The binder covers a largely hydrophobic patch on an NAD-dependent epimerase/dehydratase family protein from Bacteroidota. Strands and their adjoining loops form much of this surface, with an aromatic-rich helix alongside and charged residues around the rim. The binder is a helical miniprotein of 75 residues. All structures and binding outcomes here come from computational prediction, and none has been tested by experiment.

Target sequence: MKILLTGATGYIGKRLLPVLVSQGHQVVCSVRDKARFDISGFYSAQVSVVEVNFLEEDSLENIPEDIEVAYYLIHSMSTSVSDFESLELISAENFRDCINRTSARQVIYLSGIINEDKLSRHLSSRKAVELTLSEGSYHLTTLRAGIIVGSGSASFEIIRDLVEKLPVMVAPRWLNTRTQPIAISNVVEFLIGVLSNPPTFDKSFDIGGPDILTYRDMLLQFAKIRKLRRAIWVIPVMTPKLSSYWLYFITSTSYRLAVNLVNSMKVEVVCEENDLKDLLQIELLSYKEAVELASERISK

Starting binder sequence: DEEEEEYRRIYSEIRRFMERAIRYVESSGKPLSDDQEEMIRYFEKYKETGDYDELLMALFYFNRDPDSEEFLRSQ

Folding the sequences together gives this model.
């Protein structure tokens, strides 16, 4: 098939591209900067690159009209909410309108898990993007992933940095927020499994690993795998003084970790049950297995 | 009130942890590092005032002390 891959320079796209090629697909990679994208490891007949900015409509002419499926993996973890939401929606609208002019029958969107309890009062920008994409002439398949564990993922790096830098931690109750971490290899398997798969058309699926863990659990299990002795005390009530000391612990580690930690822990990220893994015959890796694999790929 | 009791239990655990850590450092026979001196100074201030902020500062200096890994392994 001829496949448009957006976000090809991102963490997910870099891992999805080789698998699509190995299955015999022709892949058109849309990138913001063609000079920074290296395809030297692929046959030129299977991989092509187009320079596209989904915020700039003129660049959309570079996308071939004969694509059959498109992956929408354009997504940024932003610390600023106001401009991020507007730009995400504009990008999704332009993408939808562009793909409507192609022969594509399916769009595959990778999104984050949405907690219905938090959403009941307000729509999130991720839900708005999903709704915008669903208005196209194609079938939309949405995968919603929470914490992705793999070498080089933001979540893995945050966990590693906290565990390696802090022998003890005193933290507020949001360390007890539950998540359902998923191995990066499983995310790729899901993205491949839904490709041209009619039972997945016009549906949304939460994808997560087999374990429901708190952030505290993830930190302590990571510590055990790394053979580091660590202690974490979770304070049940957030006082002004505790907030000040907690921020002090976080900022002494790194600014990037502090910002990412706060933003990622605002909402519980637990999957709604569904049959997708059974439909696709995917065996999920445990958190421990995912961490072990990620650690093996990092030079000791 | 249930919250206050939970606070007291958690801070009691932290206090006992700090007591073990200080005993470990003092029993080593080595001169105290600057971080270890600050850890002990804040812990003594906590004992004098009952102020949990002083206890958390003692714990902060525990984290800065490179010898703290050895203590944790010994526990």

Below, residues numbered up to 75 belong to the binder, and all higher numbers belong to the target. At the start, the binder's first helix lies along W233 to V237, its third spans V168, V170 and the target helix carrying Y245, and its fourth reaches P167, R229 and R230. Each design is compared with the parent sequence, meaning the best one so far.

The first design combines E to Y at position 6 with I to Y at position 10, and it underperforms in silico. In the first helix, E6 rests on P236 and I10 touches both W233 and I235. Y6 finds no lasting partner, while Y10 keeps only W233. The larger rings seem to fit this stretch less well, though either could be responsible.

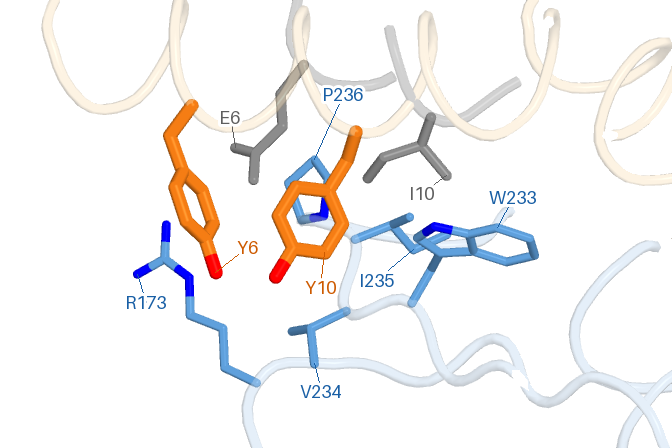
E to Y at position 6 and I to Y at position 10 near target W233, I235 and P236, with old side chains gray, new ones orange and target residues blue. Here and below, any dashes link polar atoms that lie close in one sampled model; the discussion ignores those that don't recur across predictions.

Replacing N with Y at position 63 is predicted to weaken binding greatly. From the third helix, N63 lies against P167 and V168 and hydrogen-bonds to the V168 backbone. With tyrosine, the binder can no longer be placed reliably. A short amide suits an exposed backbone group, and a long aromatic side chain probably cannot make the same bond in that space.

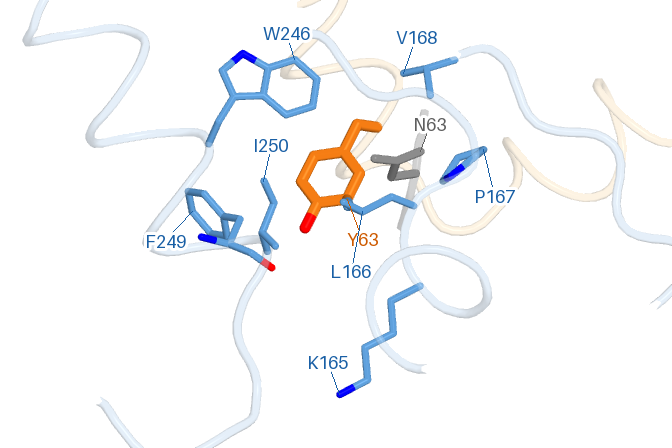
N to Y at position 63, beside target L166, P167 and V168.

With Y to M at position 7 and F to H at position 60, the binder is predicted to bind better. Y7 touches only I235, whereas the flexible M7 also extends to P236 and V237. In the third helix, H60 keeps the phenylalanine's contact with Y248 but gives up F249. The wider reach of methionine is a plausible source of the gain, although the replacements are not separated. Both enter the parent sequence.

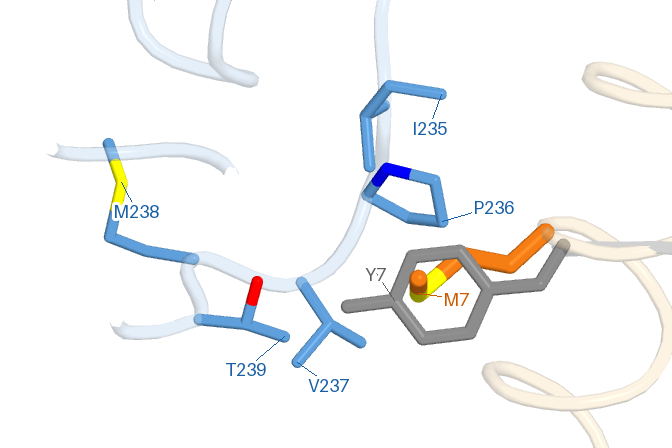
Y to M at position 7, along target I235, P236 and V237.

A design carrying E to V at position 3, N to F at position 63 and L to F at position 72 underperforms badly in silico. In the parent sequence, E3 pairs with the charge of R173 and touches V237, N63 bonds to the V168 backbone, and L72 sits on P167 and R229. The variant has no dependable binding pose. Valine cannot form the salt bridge, nor phenylalanine the hydrogen bond, but the blame cannot be divided.

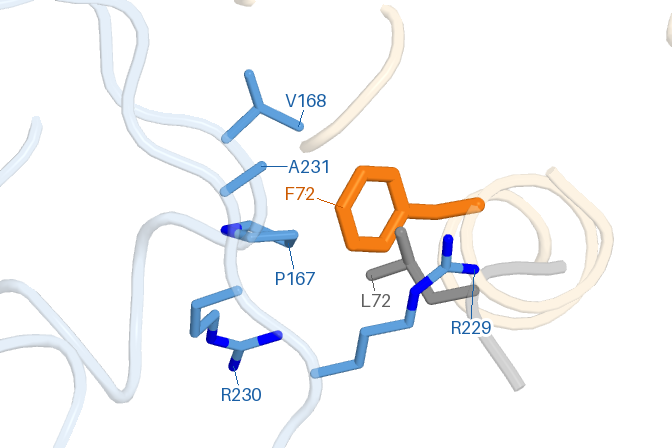
L to F at position 72, near target P167, R229 and R230.

Changing L to P at position 72, in the fourth helix, is predicted to weaken binding. Proline loses P167 and only grazes R229. R73 moves onto R229, while E3 leaves V237. Proline has little reach and tends to disrupt helices, and either property could matter here.

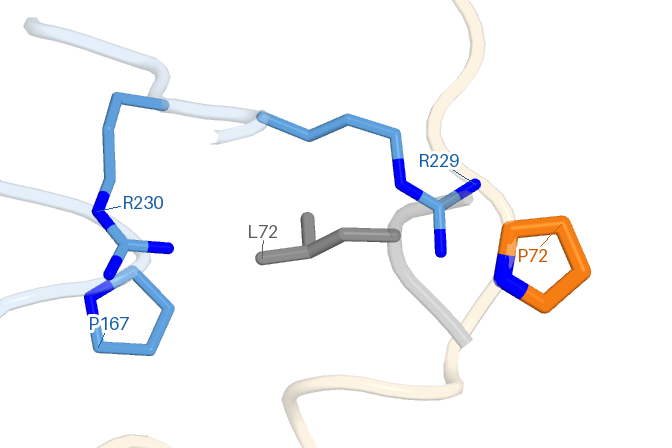
L to P at position 72, with target P167, R229 and R230.

The next design, with E to M at position 13, I to V at position 14 and L to W at position 72, is predicted to bind much worse. M13 trades a hydrogen bond to W233 for nonpolar contact, and the smaller V14 still touches that ring. W72 adds V168 and A231 to the leucine's partners. Elsewhere, H60 gains F249 and N63 gains L166, but M7 loses P236 and L59 loses W233. These mixed shifts do not explain so large a drop.

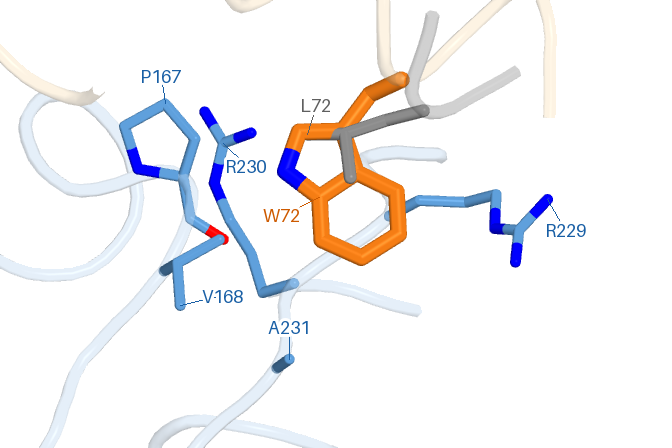
L to W at position 72, among target P167, V168, R229 and A231.

Combining E to R at position 3, H to N at position 60 and N to F at position 63 is predicted to weaken binding sharply. No trustworthy pose emerges, so only the old contacts offer clues. Arginine puts a positive charge where E3 pairs with R173, position 60 loses the ring that meets Y248, and position 63 again loses its amide. Any of these could contribute.

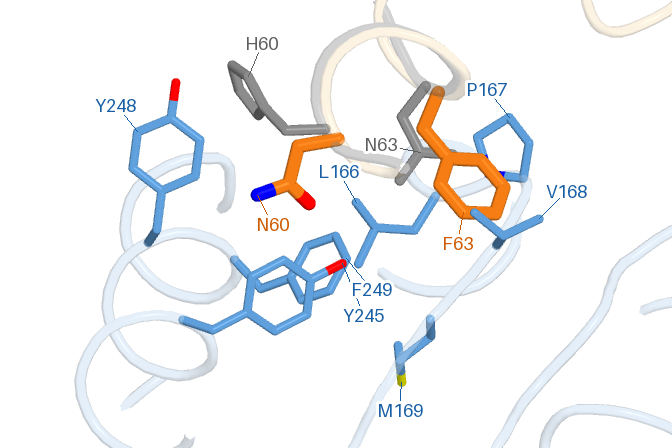
N to F at position 63 and H to N at position 60, overlaid on the parent sequence's pose near target P167, V168, Y248 and F249.

On its own, H to L at position 60 leaves predicted binding about the same. Leucine keeps Y248 and adds F249, which N63 now touches too, while L59 loses V168. This site appears to accept either a polar ring or an aliphatic group. The parent sequence retains histidine.

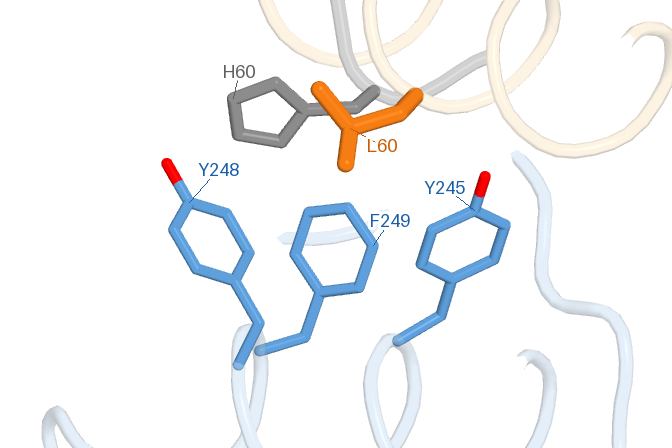
H to L at position 60, facing target Y245, Y248 and F249.

F to A at position 62 gives a design that underperforms by a wide margin in silico. From the third helix, F62 covers V168, which alanine is too short to reach consistently. N63 shifts from P167 to L166, and S68 picks up P167. The ring probably shields the valine and may also support the binder's own fold, so a residue with a modest footprint can still be important.

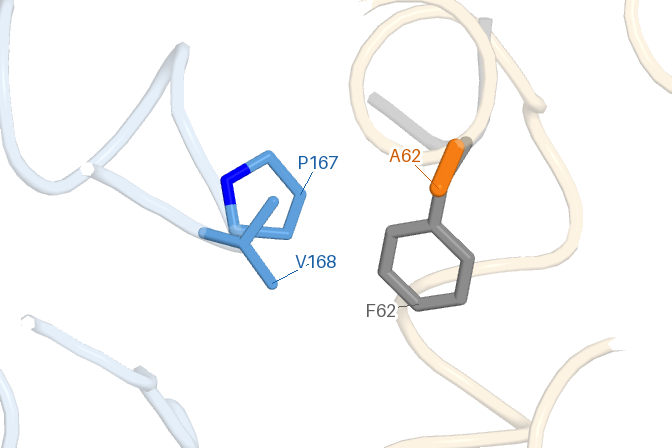
F to A at position 62, next to target P167 and V168.

With E to L at position 3, Y to R at position 11 and N to Y at position 63, the binder is predicted to bind far worse, and its placement becomes uncertain. The replacements remove the partner of R173, put a charge where Y11 meets the nonpolar I235, and take away the amide that bonds to V168. Tyrosine at position 63 is already damaging alone, so little can be concluded about the other two.

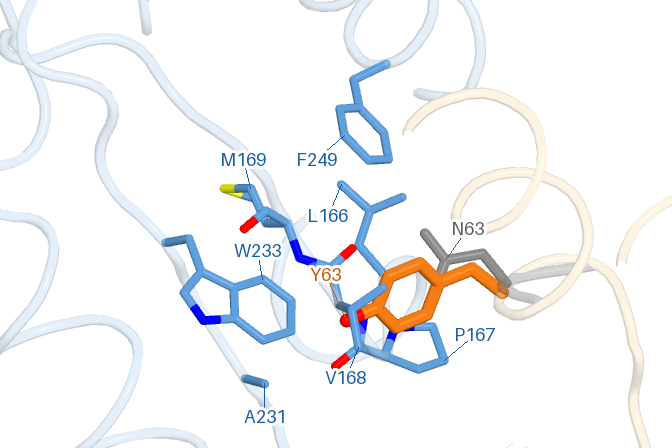
N to Y at position 63, superimposed on the parent sequence's pose near target L166, P167 and V168.

Replacing L with M at position 72 is predicted to strengthen binding. Methionine retains P167 and R229 and reaches on to V168 and R230. N63 also gains L166, while L59 loses V168. Tryptophan spreads widely here too, in a design that fares poorly, so the advantage may lie in how a slim, unbranched chain adapts to the surface. M72 joins the parent sequence.

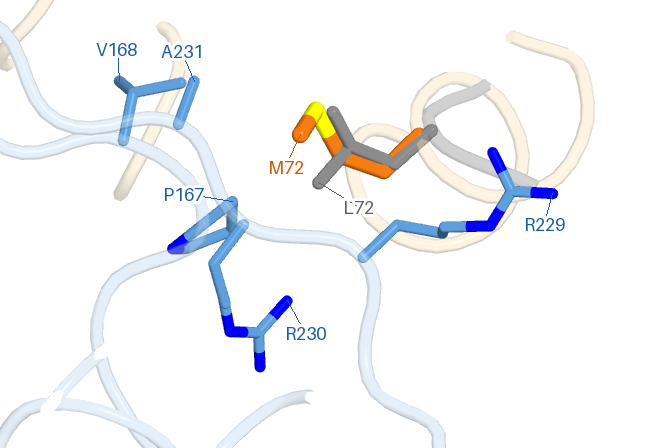
L to M at position 72, against target P167, V168, R229 and R230.

A design with Y to W at position 11, D to S at position 53 and L to F at position 56 outperforms the parent sequence in silico. W11 keeps I235 and adds V170 and L242. In the third helix, F56 extends from V170 to L242, Y245, W246 and F249, and S53 adds Y245 to its contact with K241. D51 forms a salt bridge with K241, M57 gains F249 and L59 regains V168, though M7 loses I235 and E13 its hydrogen bond to W233. The larger rings plausibly fill the hydrophobic space between strand and helix, but the gain belongs to the set. All three are carried forward.

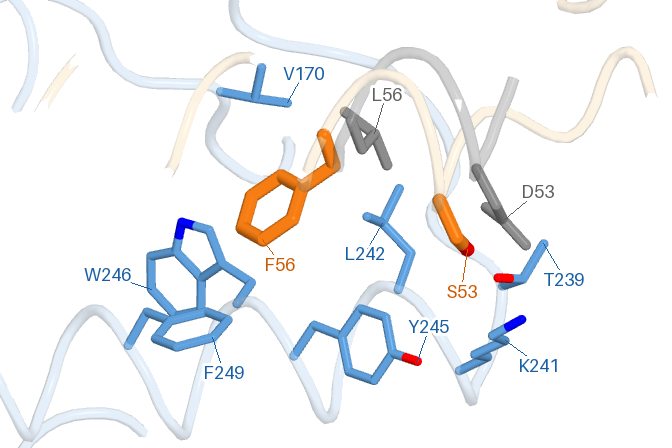
L to F at position 56 and D to S at position 53, by target V170, K241, L242, Y245, W246 and F249.

Pairing E to R at position 13 with Q to L at position 75 makes little difference to predicted binding. E13 now only brushes W233, and R13 has no consistent partner. At the binder's tail, a faint contact with R229 becomes a backbone hydrogen bond, which needs no particular side chain. Both positions look peripheral, and neither replacement is kept.

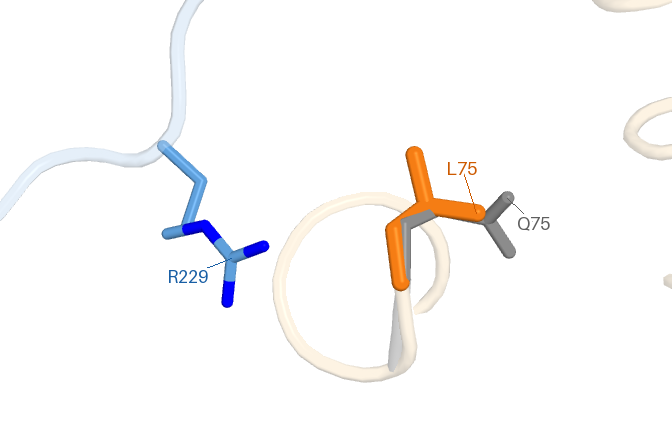
Q to L at position 75, near target R229.

E to I at position 3, E to I at position 13 and I to L at position 14 together are predicted to weaken binding severely. I3 gives up the R173 salt bridge for glancing contact with P236 and V237. I13 settles on W233, and L14 adds V170 to its W233 contact. However, I10 loses W233, and W11 loses V170 and I235. The new side chains may displace useful neighbors, and the missing charge pair may add to the cost.

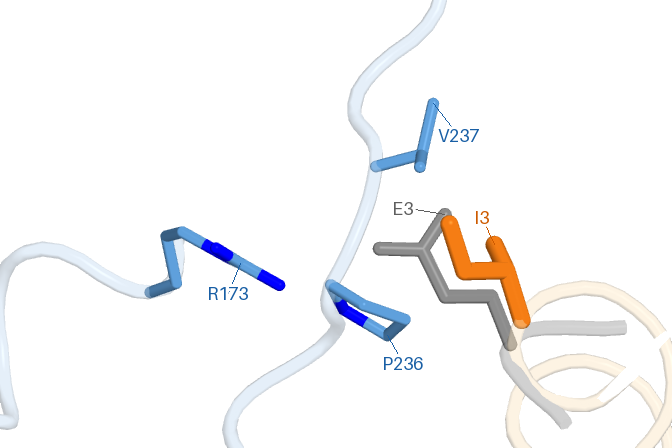
E to I at position 3, near target R173, P236 and V237.

With M to L at position 7 and N to W at position 63, the design is predicted to bind much worse. L7 touches I235 instead of P236 and V237. W63 keeps L166 and P167, adds F249 and T253, and hydrogen-bonds to the backbone of K165 rather than V168. Meanwhile, W11 loses V170 and M57 loses F249. The result fits the other aromatic replacements at position 63, although L7 may share the blame.

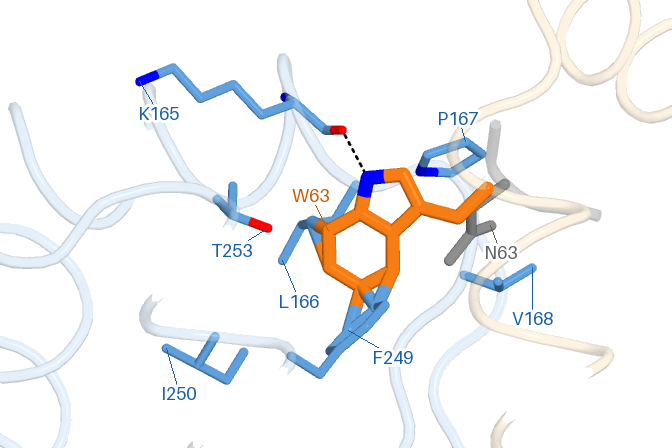
N to W at position 63, among target K165, L166, P167, V168, F249 and T253.

The best design overall carries M7, W11, S53, F56, H60 and M72. It is predicted to bind far better than the starting binder, with a confidently modelled interface.

Final binder sequence: DEEEEEMRRIWSEIRRFMERAIRYVESSGKPLSDDQEEMIRYFEKYKETGDYSELFMALHYFNRDPDSEEFMRSQ

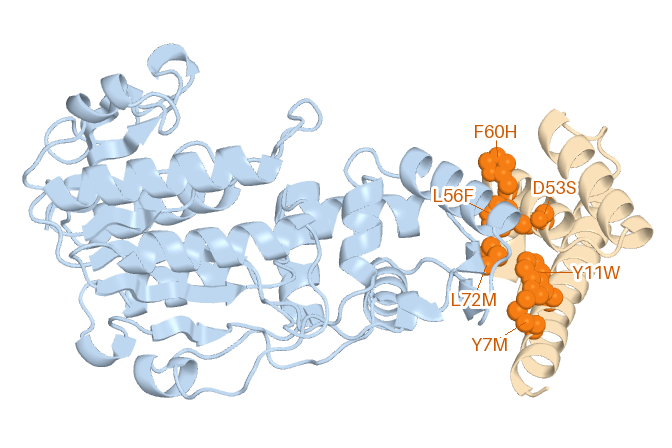
The final complex, with the target pale blue, the binder pale orange and the side chains that differ from the start as orange spheres.

For this target, the predictions favor close hydrophobic packing around a precise polar contact. The clearest requirements are a small amide at position 63, bonding to the V168 backbone, and a bulky nonpolar side chain such as phenylalanine at position 62. Aromatics at positions 11 and 56, introduced alongside S53, fill the space between V170 and the helix carrying L242 to F249. Flexible methionines suit position 72, over P167 and R229, and apparently position 7, over P236 and V237. I10, I14, F17 and L59 cover W233, while the acidic E3, D51 and E69 meet R173, K241 and R230 at the rim, though none of these is tested alone.

Position 60 accepts histidine or leucine, and positions 13 and 75 appear tolerant. The predictions argue against aromatics at position 63, alanine at 62, proline at 72 and paired tyrosines at 6 and 10. Removing the acid at position 3 also warrants caution, although the evidence comes only from combined replacements. Above all, extra contact at one position is poor evidence of progress when neighboring residues lose theirs.